# Mutations of an antibody Fv against a Muribaculum intestinale acyltransferase

Target acyltransferase: MYKKYLFMKYAECGENLSIGQGANISIEKESSIKIGNNCDILGMLIAKCGSKITIGNYTTIRGNSVIGSAEGITIGNHVIISNNVHIYDNNNHPTPPMND

Starting Fv, numbered sequentially along each chain: VH: DVQLQESGPSLVKPSQTLSLTCSVTGDLSGQKIQSWIRKFPGNRLEYMGFVLNDGDTSYNPSLKSRISITRDTSKNQYYLDLNSVTTEDTATYYCANKNLKYWGQGTLVTVSA VL: DIVLTQSPATLSVTPGNSVSLSCRASQSVNDDLHWYQQKSHESPRLLIKYADTLMSGIPSRFSGSGSGTDFTLSINSVETEDFGMYFCQQDETLPITFGGGTKLEIK

Modelled complex:
């Protein structure tokens, strides 16, 4: 409950959100995070420097994974990000490949 | 703009259940957390709890198992039930949302024999 | 639960003078401390979110400062419309808690 409250307090969230106990969220001033419907978040989301993280619908971010943005990251629909994956946008790099 | 309006009885007898409705209109975008707060005589505020837009709830431990917050999303209405009330539950009750930015006008509920 | 202690309980001021209201948390709330004004027969009004961010439509004579456990709401050149109750509130830790309030009244 507490982690889900934090995500809904700080991010724009869709319906049917599942937040794991190991998940975390950090949003600096002027930054934003949007999470679509039917997502399962067990990892960490970090938005800095006025960046925007957008996560599509039916997307899972598994444990010990980090999505860190300073410029902007978009993750599509129906994506599964495995455990221990670290994604940073140092070069404006793209959303990981979609699974399914 | 968001408008919130509390409604329900203004007088409840001890041991009964206090039941209130919060009706929400206007711009509902970003309305993920619906809260109930009360203000006692003497200007003390107590956060009672919230319901999330998927129905998950969190309650102030001070209310133990007496509180229930529910919703009807088709009507944009949110409900507070407080069981087994005593005169110490006399307060002005508010609903609020958007991280307590928008508040209803409040409704005074008196618990008296 | 995190206890928020507001001082003074009552602050008497002549319009035109400046005041500072204190809120102290029993443990760190980082910057998750918010300030509200409540006038008689009105609902609470959010003035400042996250310790120092002034809400749209709130006069610039209001400002907030602090982090961790010690927070201050300042009002420069108090106006007659500013009299009423002021509350701090934290949501760093559940349950959400409010301070006991400071009454700002005319001297």

All structures and binding outcomes described here were computational predictions, and none was measured experimentally.

## Heavy K32Y/N53S

Heavy Lys32, in CDR-H1, lay against target Met8 and Cys13, while heavy Asn53, in CDR-H2, grazed Met8. The K32Y/N53S variant was predicted to bind more strongly than the starting design and became the template.

Both new residues only brushed Met8, but neighbouring heavy Gln31 now met Met8 and Cys13 and formed a backbone hydrogen bond with the latter. The gain may have come from this resettling of the loop, though neither mutation could be credited alone.

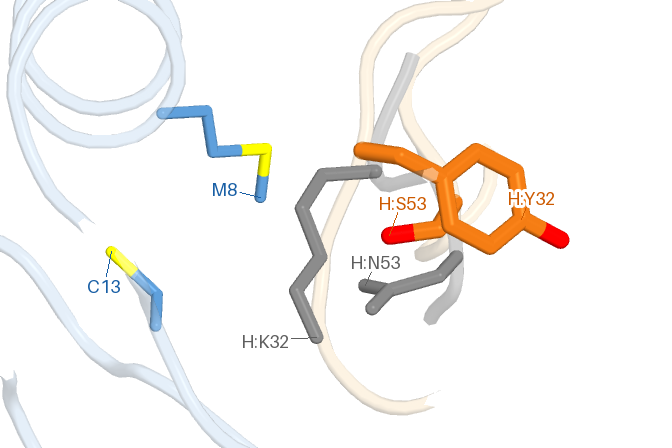
Heavy K32Y/N53S near target Met8 and Cys13, with old side chains in gray, new ones in orange and target residues in blue. These views use one predicted model apiece and draw its polar contacts as dashes; a bond that most other predictions lack is treated as absent in the text.

## Heavy G30K/N99T

Heavy Gly30 lightly touched target Cys13, Gly14 and Glu15. Heavy Asn99, in CDR-H3, rested against target Lys9 and hydrogen-bonded to its backbone. With G30K/N99T, the complex was expected to form far less readily than with the template.

No reliable pose emerged. Lysine may have crowded a turn suited to glycine, or the shorter threonine may have failed to reach the Lys9 backbone.

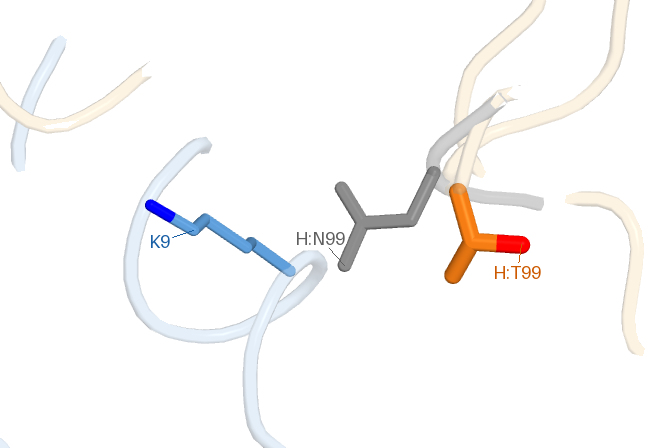
Heavy N99T with target Lys9.

## Heavy L52Y

Heavy Leu52, in CDR-H2, sat against Lys4 and Met8 of the target helix. Predicted affinity was severely compromised by L52Y, and the template stood.

The variant could not be placed with confidence. A rigid aromatic ring was perhaps too bulky for the space that leucine filled.

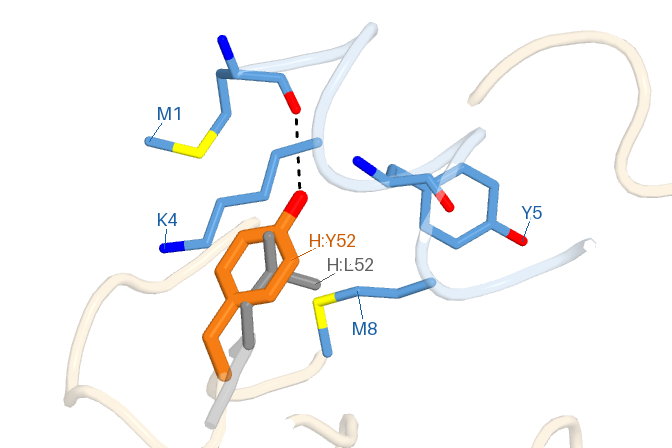
Heavy L52Y with target Met1, Lys4, Tyr5 and Met8.

## Heavy Q31V/D56F

Heavy Gln31 contacted target Met8, Cys13 and Gly14, hydrogen-bonding to Glu15 and to the backbones of Cys13 and Gly14. Heavy Asp56 touched target Met1 and formed a salt bridge with Lys4. The computed outcome of Q31V/D56F was a large loss of binding, and the pair was discarded.

Again the pose was uncertain. Neither hydrophobic side chain could supply the polar interactions of its predecessor, which plausibly explained the loss.

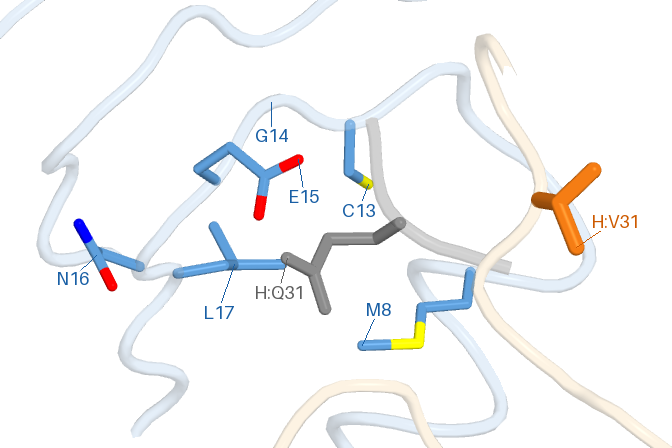
Heavy Q31V, laid onto the earlier design's pose, with target Met8 and Cys13 through Leu17.

## Heavy S29K

Heavy Ser29, in CDR-H1, had no persistent contact with the target. The S29K variant was predicted to bind on par with the template, which was retained.

The lysine likewise found no partner, presumably lying outside the interface. Elsewhere, light Asp52 lost its close contact with target Lys29, at no apparent cost.

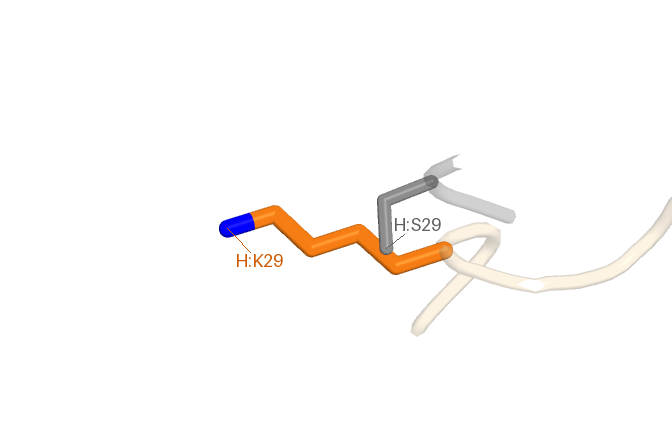
Heavy S29K, with the old binder laid onto the new pose and no target residue close enough to draw.

## Heavy I33L

Heavy Ile33, in CDR-H1, nestled against Tyr5, Met8 and Lys9 on the target helix. After I33L, the modelled complex formed less readily, so isoleucine stayed.

Leucine reached only Tyr5. Heavy Tyr32 gained contact with target Met8 and Cys13, and heavy Leu52 with Met1, but heavy Gln31 lost its hold on Met8 and Cys13. Since leucine and isoleucine are isomers, the position of the branch appeared to matter more than hydrophobicity alone.

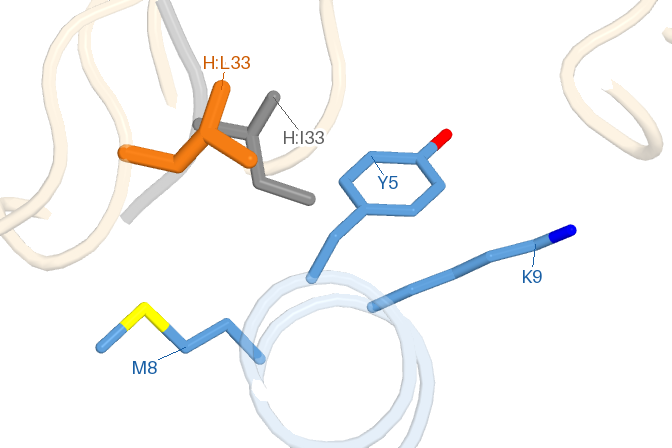
Heavy I33L with target Tyr5, Met8 and Lys9.

## Light E92L

Light Glu92, in CDR-L3, engaged target Tyr2 through a backbone hydrogen bond. Predicted affinity was greatly improved by E92L, and this variant became the template.

Leucine kept that bond and added no contact of its own. Light Asp32 now lay against target Tyr10, and light Asp91 exchanged a backbone hydrogen bond to Lys9 for one to Tyr5. Removing an unpaired negative charge near these aspartates may have helped them settle, although the contacts hardly explained so large a gain.

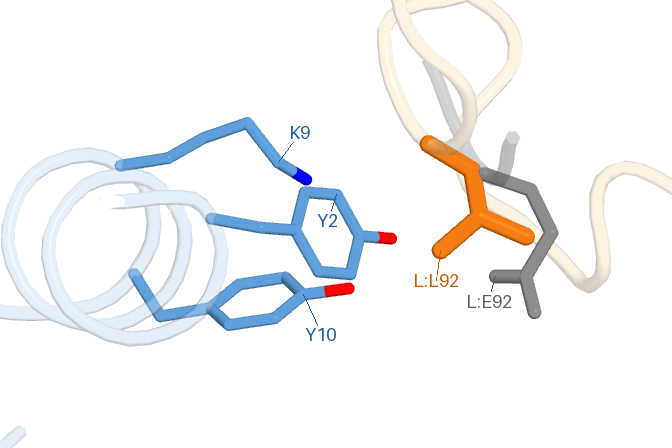
Light E92L with target Tyr2, Lys9 and Tyr10.

## Heavy N99G with light D32Y

Heavy Asn99 held the backbone of target Lys9. Light Asp32, in CDR-L1, formed a salt bridge with the same lysine and hydrogen-bonded to Tyr10. The predicted result of N99G/D32Y was a steep loss of binding, leaving the template unchanged.

Glycine made no lasting contact, and the tyrosine leaned on target Leu6 and Tyr10. Light Asp91 bound Tyr5 through its side chain instead of its backbone, and light Leu94 lost Tyr5. Stripping polar partners from Lys9 on both chains probably outweighed the new hydrophobic contact.

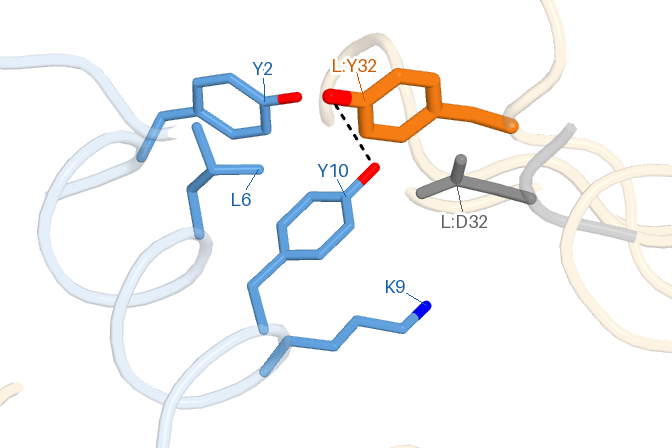
Light D32Y with target Tyr2, Leu6, Lys9 and Tyr10.

## Heavy D56T with light D52P

In this template heavy Asp56 rested on target Met1, while light Asp52, in CDR-L2, formed a salt bridge with Lys29 in a target loop. The D56T/D52P variant was expected to bind much more weakly and was set aside.

Threonine lost Met1, and proline touched Lys29 without pairing its charge. New hydrogen bonds between light Tyr50 and Asp91 and target Lys9 evidently did not compensate. Either lost interaction, or the backbone constraint of proline, could have been responsible.

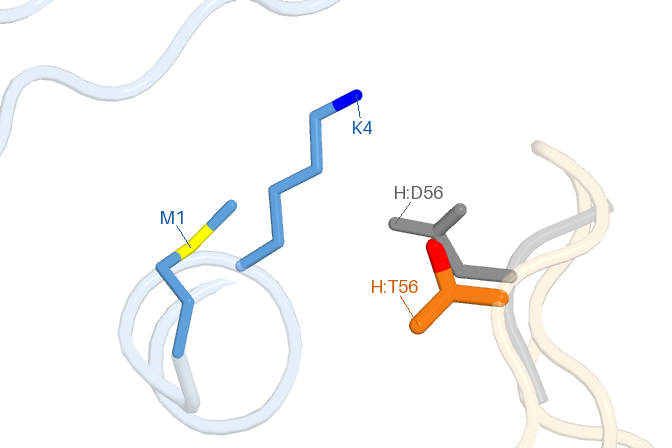
Heavy D56T with target Met1 and Lys4.

## Heavy Y32N/L52R

Heavy Tyr32 skimmed target Met8, and heavy Leu52 lay against Met1, Lys4 and Met8. With Y32N/L52R, the complex was computed to form far less readily, and neither mutation was kept.

The pose shifted. Asn32 and Arg52 hydrogen-bonded to the backbones of target Cys13 and Gly14, respectively, and heavy Ser53 to Glu15. However, heavy Ile33 lost Tyr5 and Lys9, and heavy Phe50 lost Met1. Arginine brought a positive charge close to target Lys4 and, like tyrosine earlier, may have been too large for this position.

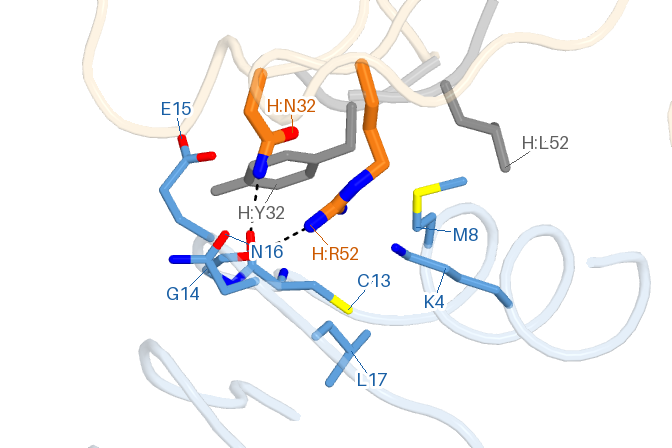
Heavy Y32N/L52R with target Lys4, Met8 and Cys13 through Leu17.

## Heavy S53D

Heavy Ser53 made only glancing contact with target Met8. Predicted affinity fell sharply with S53D, so serine remained.

Aspartate gained a salt bridge with target Lys4 and a hydrogen bond to the Asn16 backbone, while heavy Tyr32 met Gly14 and Glu15. Light Asp91 regained its backbone bond to Lys9. Yet heavy Ile33 lost Lys9, heavy Asp54 its close fit against Lys4, and light Leu92 its bond to Tyr2. The new charge apparently competed for Lys4 and disturbed the grip on the helix.

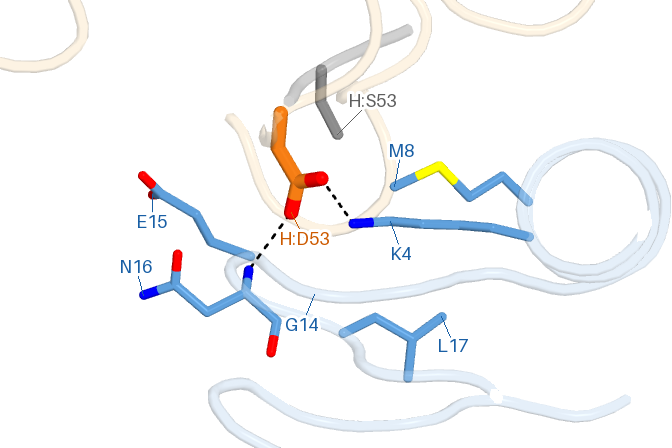
Heavy S53D with target Lys4, Met8 and Gly14 through Leu17.

## Heavy I33T with light D91P

Heavy Ile33 spanned target Tyr5, Met8 and Lys9. Light Asp91, in CDR-L3, formed a salt bridge with Lys9 and a backbone hydrogen bond with Tyr5. The modelled outcome of I33T/D91P was a major loss of binding, and the template was kept.

Threonine retained only Tyr5. Proline preserved the backbone bond and still touched Lys9, but offered no charge. Both the reduced hydrophobic contact and the missing salt bridge may have contributed.

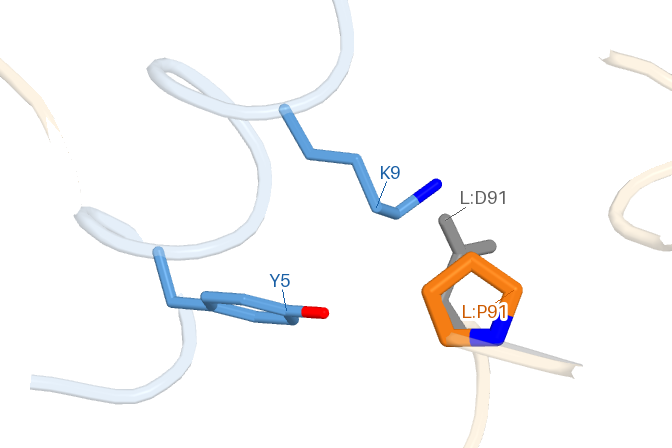
Light D91P with target Tyr5 and Lys9.

## Heavy S29H

Heavy Ser29 still had no steady partner on the target. The S29H variant was predicted to bind about as well as the template and did not replace it.

Histidine, like lysine before it, stayed clear of the target, supporting the view that this position contributed little.

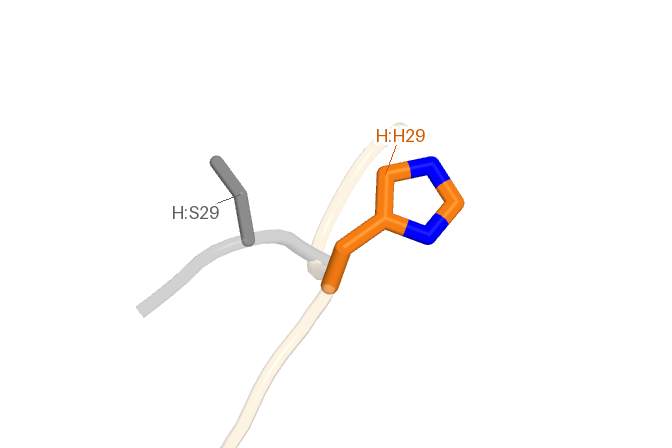
Heavy S29H, with the old binder laid onto the new pose and no target residue near enough to show.

## Light D32I

Light Asp32 paired with the charge of target Lys9 and both touched and hydrogen-bonded to Tyr10. With D32I, the complex was expected to form much less readily, and aspartate was retained.

Isoleucine merely grazed both residues, and light Asp91 lost its backbone bond to target Tyr5. This step isolated the position and suggested that its carboxylate mattered, consistent with the earlier variant carrying tyrosine there.

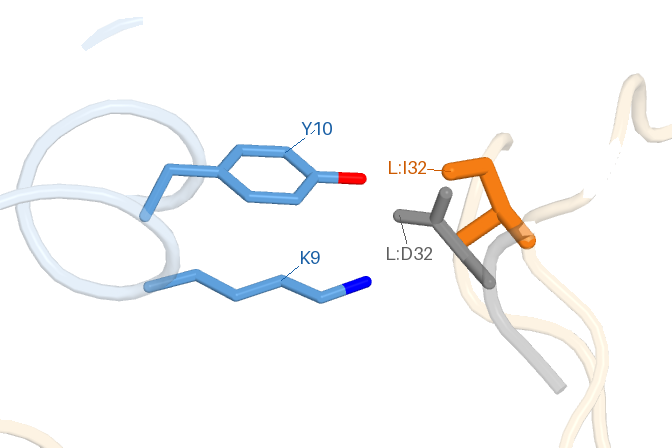
Light D32I with target Lys9 and Tyr10.

## Heavy I33V with light D91V

Heavy Ile33 lay across target Tyr5, Met8 and Lys9, and light Asp91 bound Tyr5 through its backbone and Lys9 through a salt bridge. Computed affinity was heavily compromised by I33V/D91V, which was not carried forward.

Heavy Val33 only brushed Met8. Light Val91 made backbone hydrogen bonds to Tyr5 and Lys9, and light Tyr50 gained one to the Lys9 backbone. These seemingly could not offset a shorter side chain and a lost charge pair, whose separate effects remained unresolved.

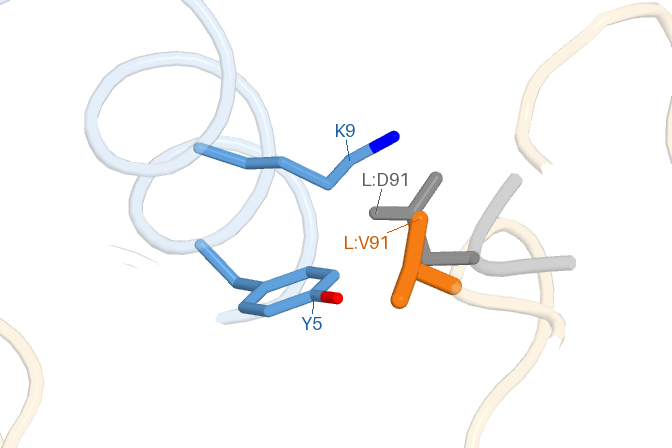
Light D91V with target Tyr5 and Lys9.

## Heavy Y32A

Heavy Tyr32 had only marginal contact with target Met8. The predicted outcome of Y32A was no real change in binding, and the template stood.

Alanine sat against Met8, so the aromatic ring appeared dispensable. The gain in the first step may therefore have owed more to removing the lysine, or to N53S, than to tyrosine itself.

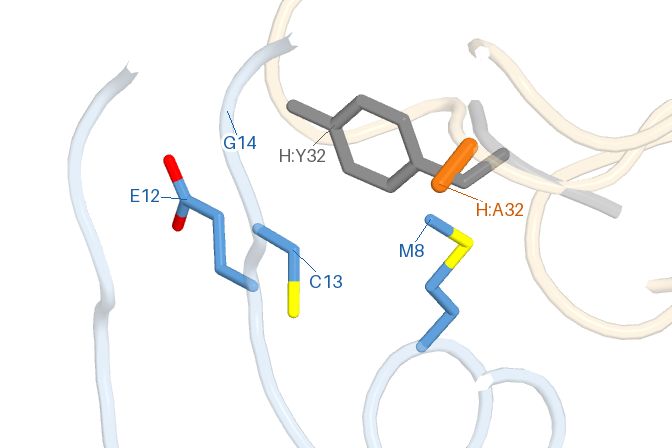
Heavy Y32A with target Met8, Glu12, Cys13 and Gly14.

## The resulting design

The best design combined heavy K32Y/N53S with light E92L. It was predicted to bind far better than the starting Fv, with moderate confidence in the modelled interface.

Final sequence: VH: DVQLQESGPSLVKPSQTLSLTCSVTGDLSGQYIQSWIRKFPGNRLEYMGFVLSDGDTSYNPSLKSRISITRDTSKNQYYLDLNSVTTEDTATYYCANKNLKYWGQGTLVTVSA VL: DIVLTQSPATLSVTPGNSVSLSCRASQSVNDDLHWYQQKSHESPRLLIKYADTLMSGIPSRFSGSGSGTDFTLSINSVETEDFGMYFCQQDLTLPITFGGGTKLEIK

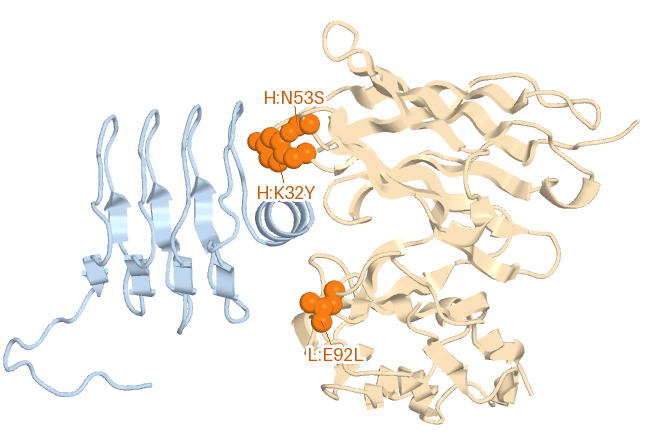
The whole final complex, with the target in pale blue, the binder in pale orange and side chains differing from the start as orange spheres.

## What the predictions favored

The predictions favored a close fit around the target's N-terminal helix. Heavy Ile33, Phe50 and Leu52, with light Leu94, covered target Met1, Tyr2, Tyr5 and Met8. Isoleucine was preferred at heavy 33 and a compact hydrophobic residue at heavy 52, whereas Phe50 and Leu94 were never varied.

The target's lysines called for well-placed acids: light Asp32 and Asp91 for Lys9, heavy Asp54 for Lys4 and light Asp52 for Lys29. Heavy Asn99 held the Lys9 backbone, light Tyr50 met target Tyr10, and heavy Asp56 touched Met1. Among these positions, only light 32 was tested alone. Leucine was favored over glutamate at light 92, and a small neutral residue suited heavy 53. Heavy 29 was tolerant, and heavy 32 accepted tyrosine or alanine.

The predictions argued against removing the polar partners of Lys9, reshaping heavy 33, placing bulk or positive charge at heavy 52, and adding an acid at heavy 53. New polar contacts with the target's Cys13 to Asn16 stretch did not raise predicted binding when they came at the expense of the helix.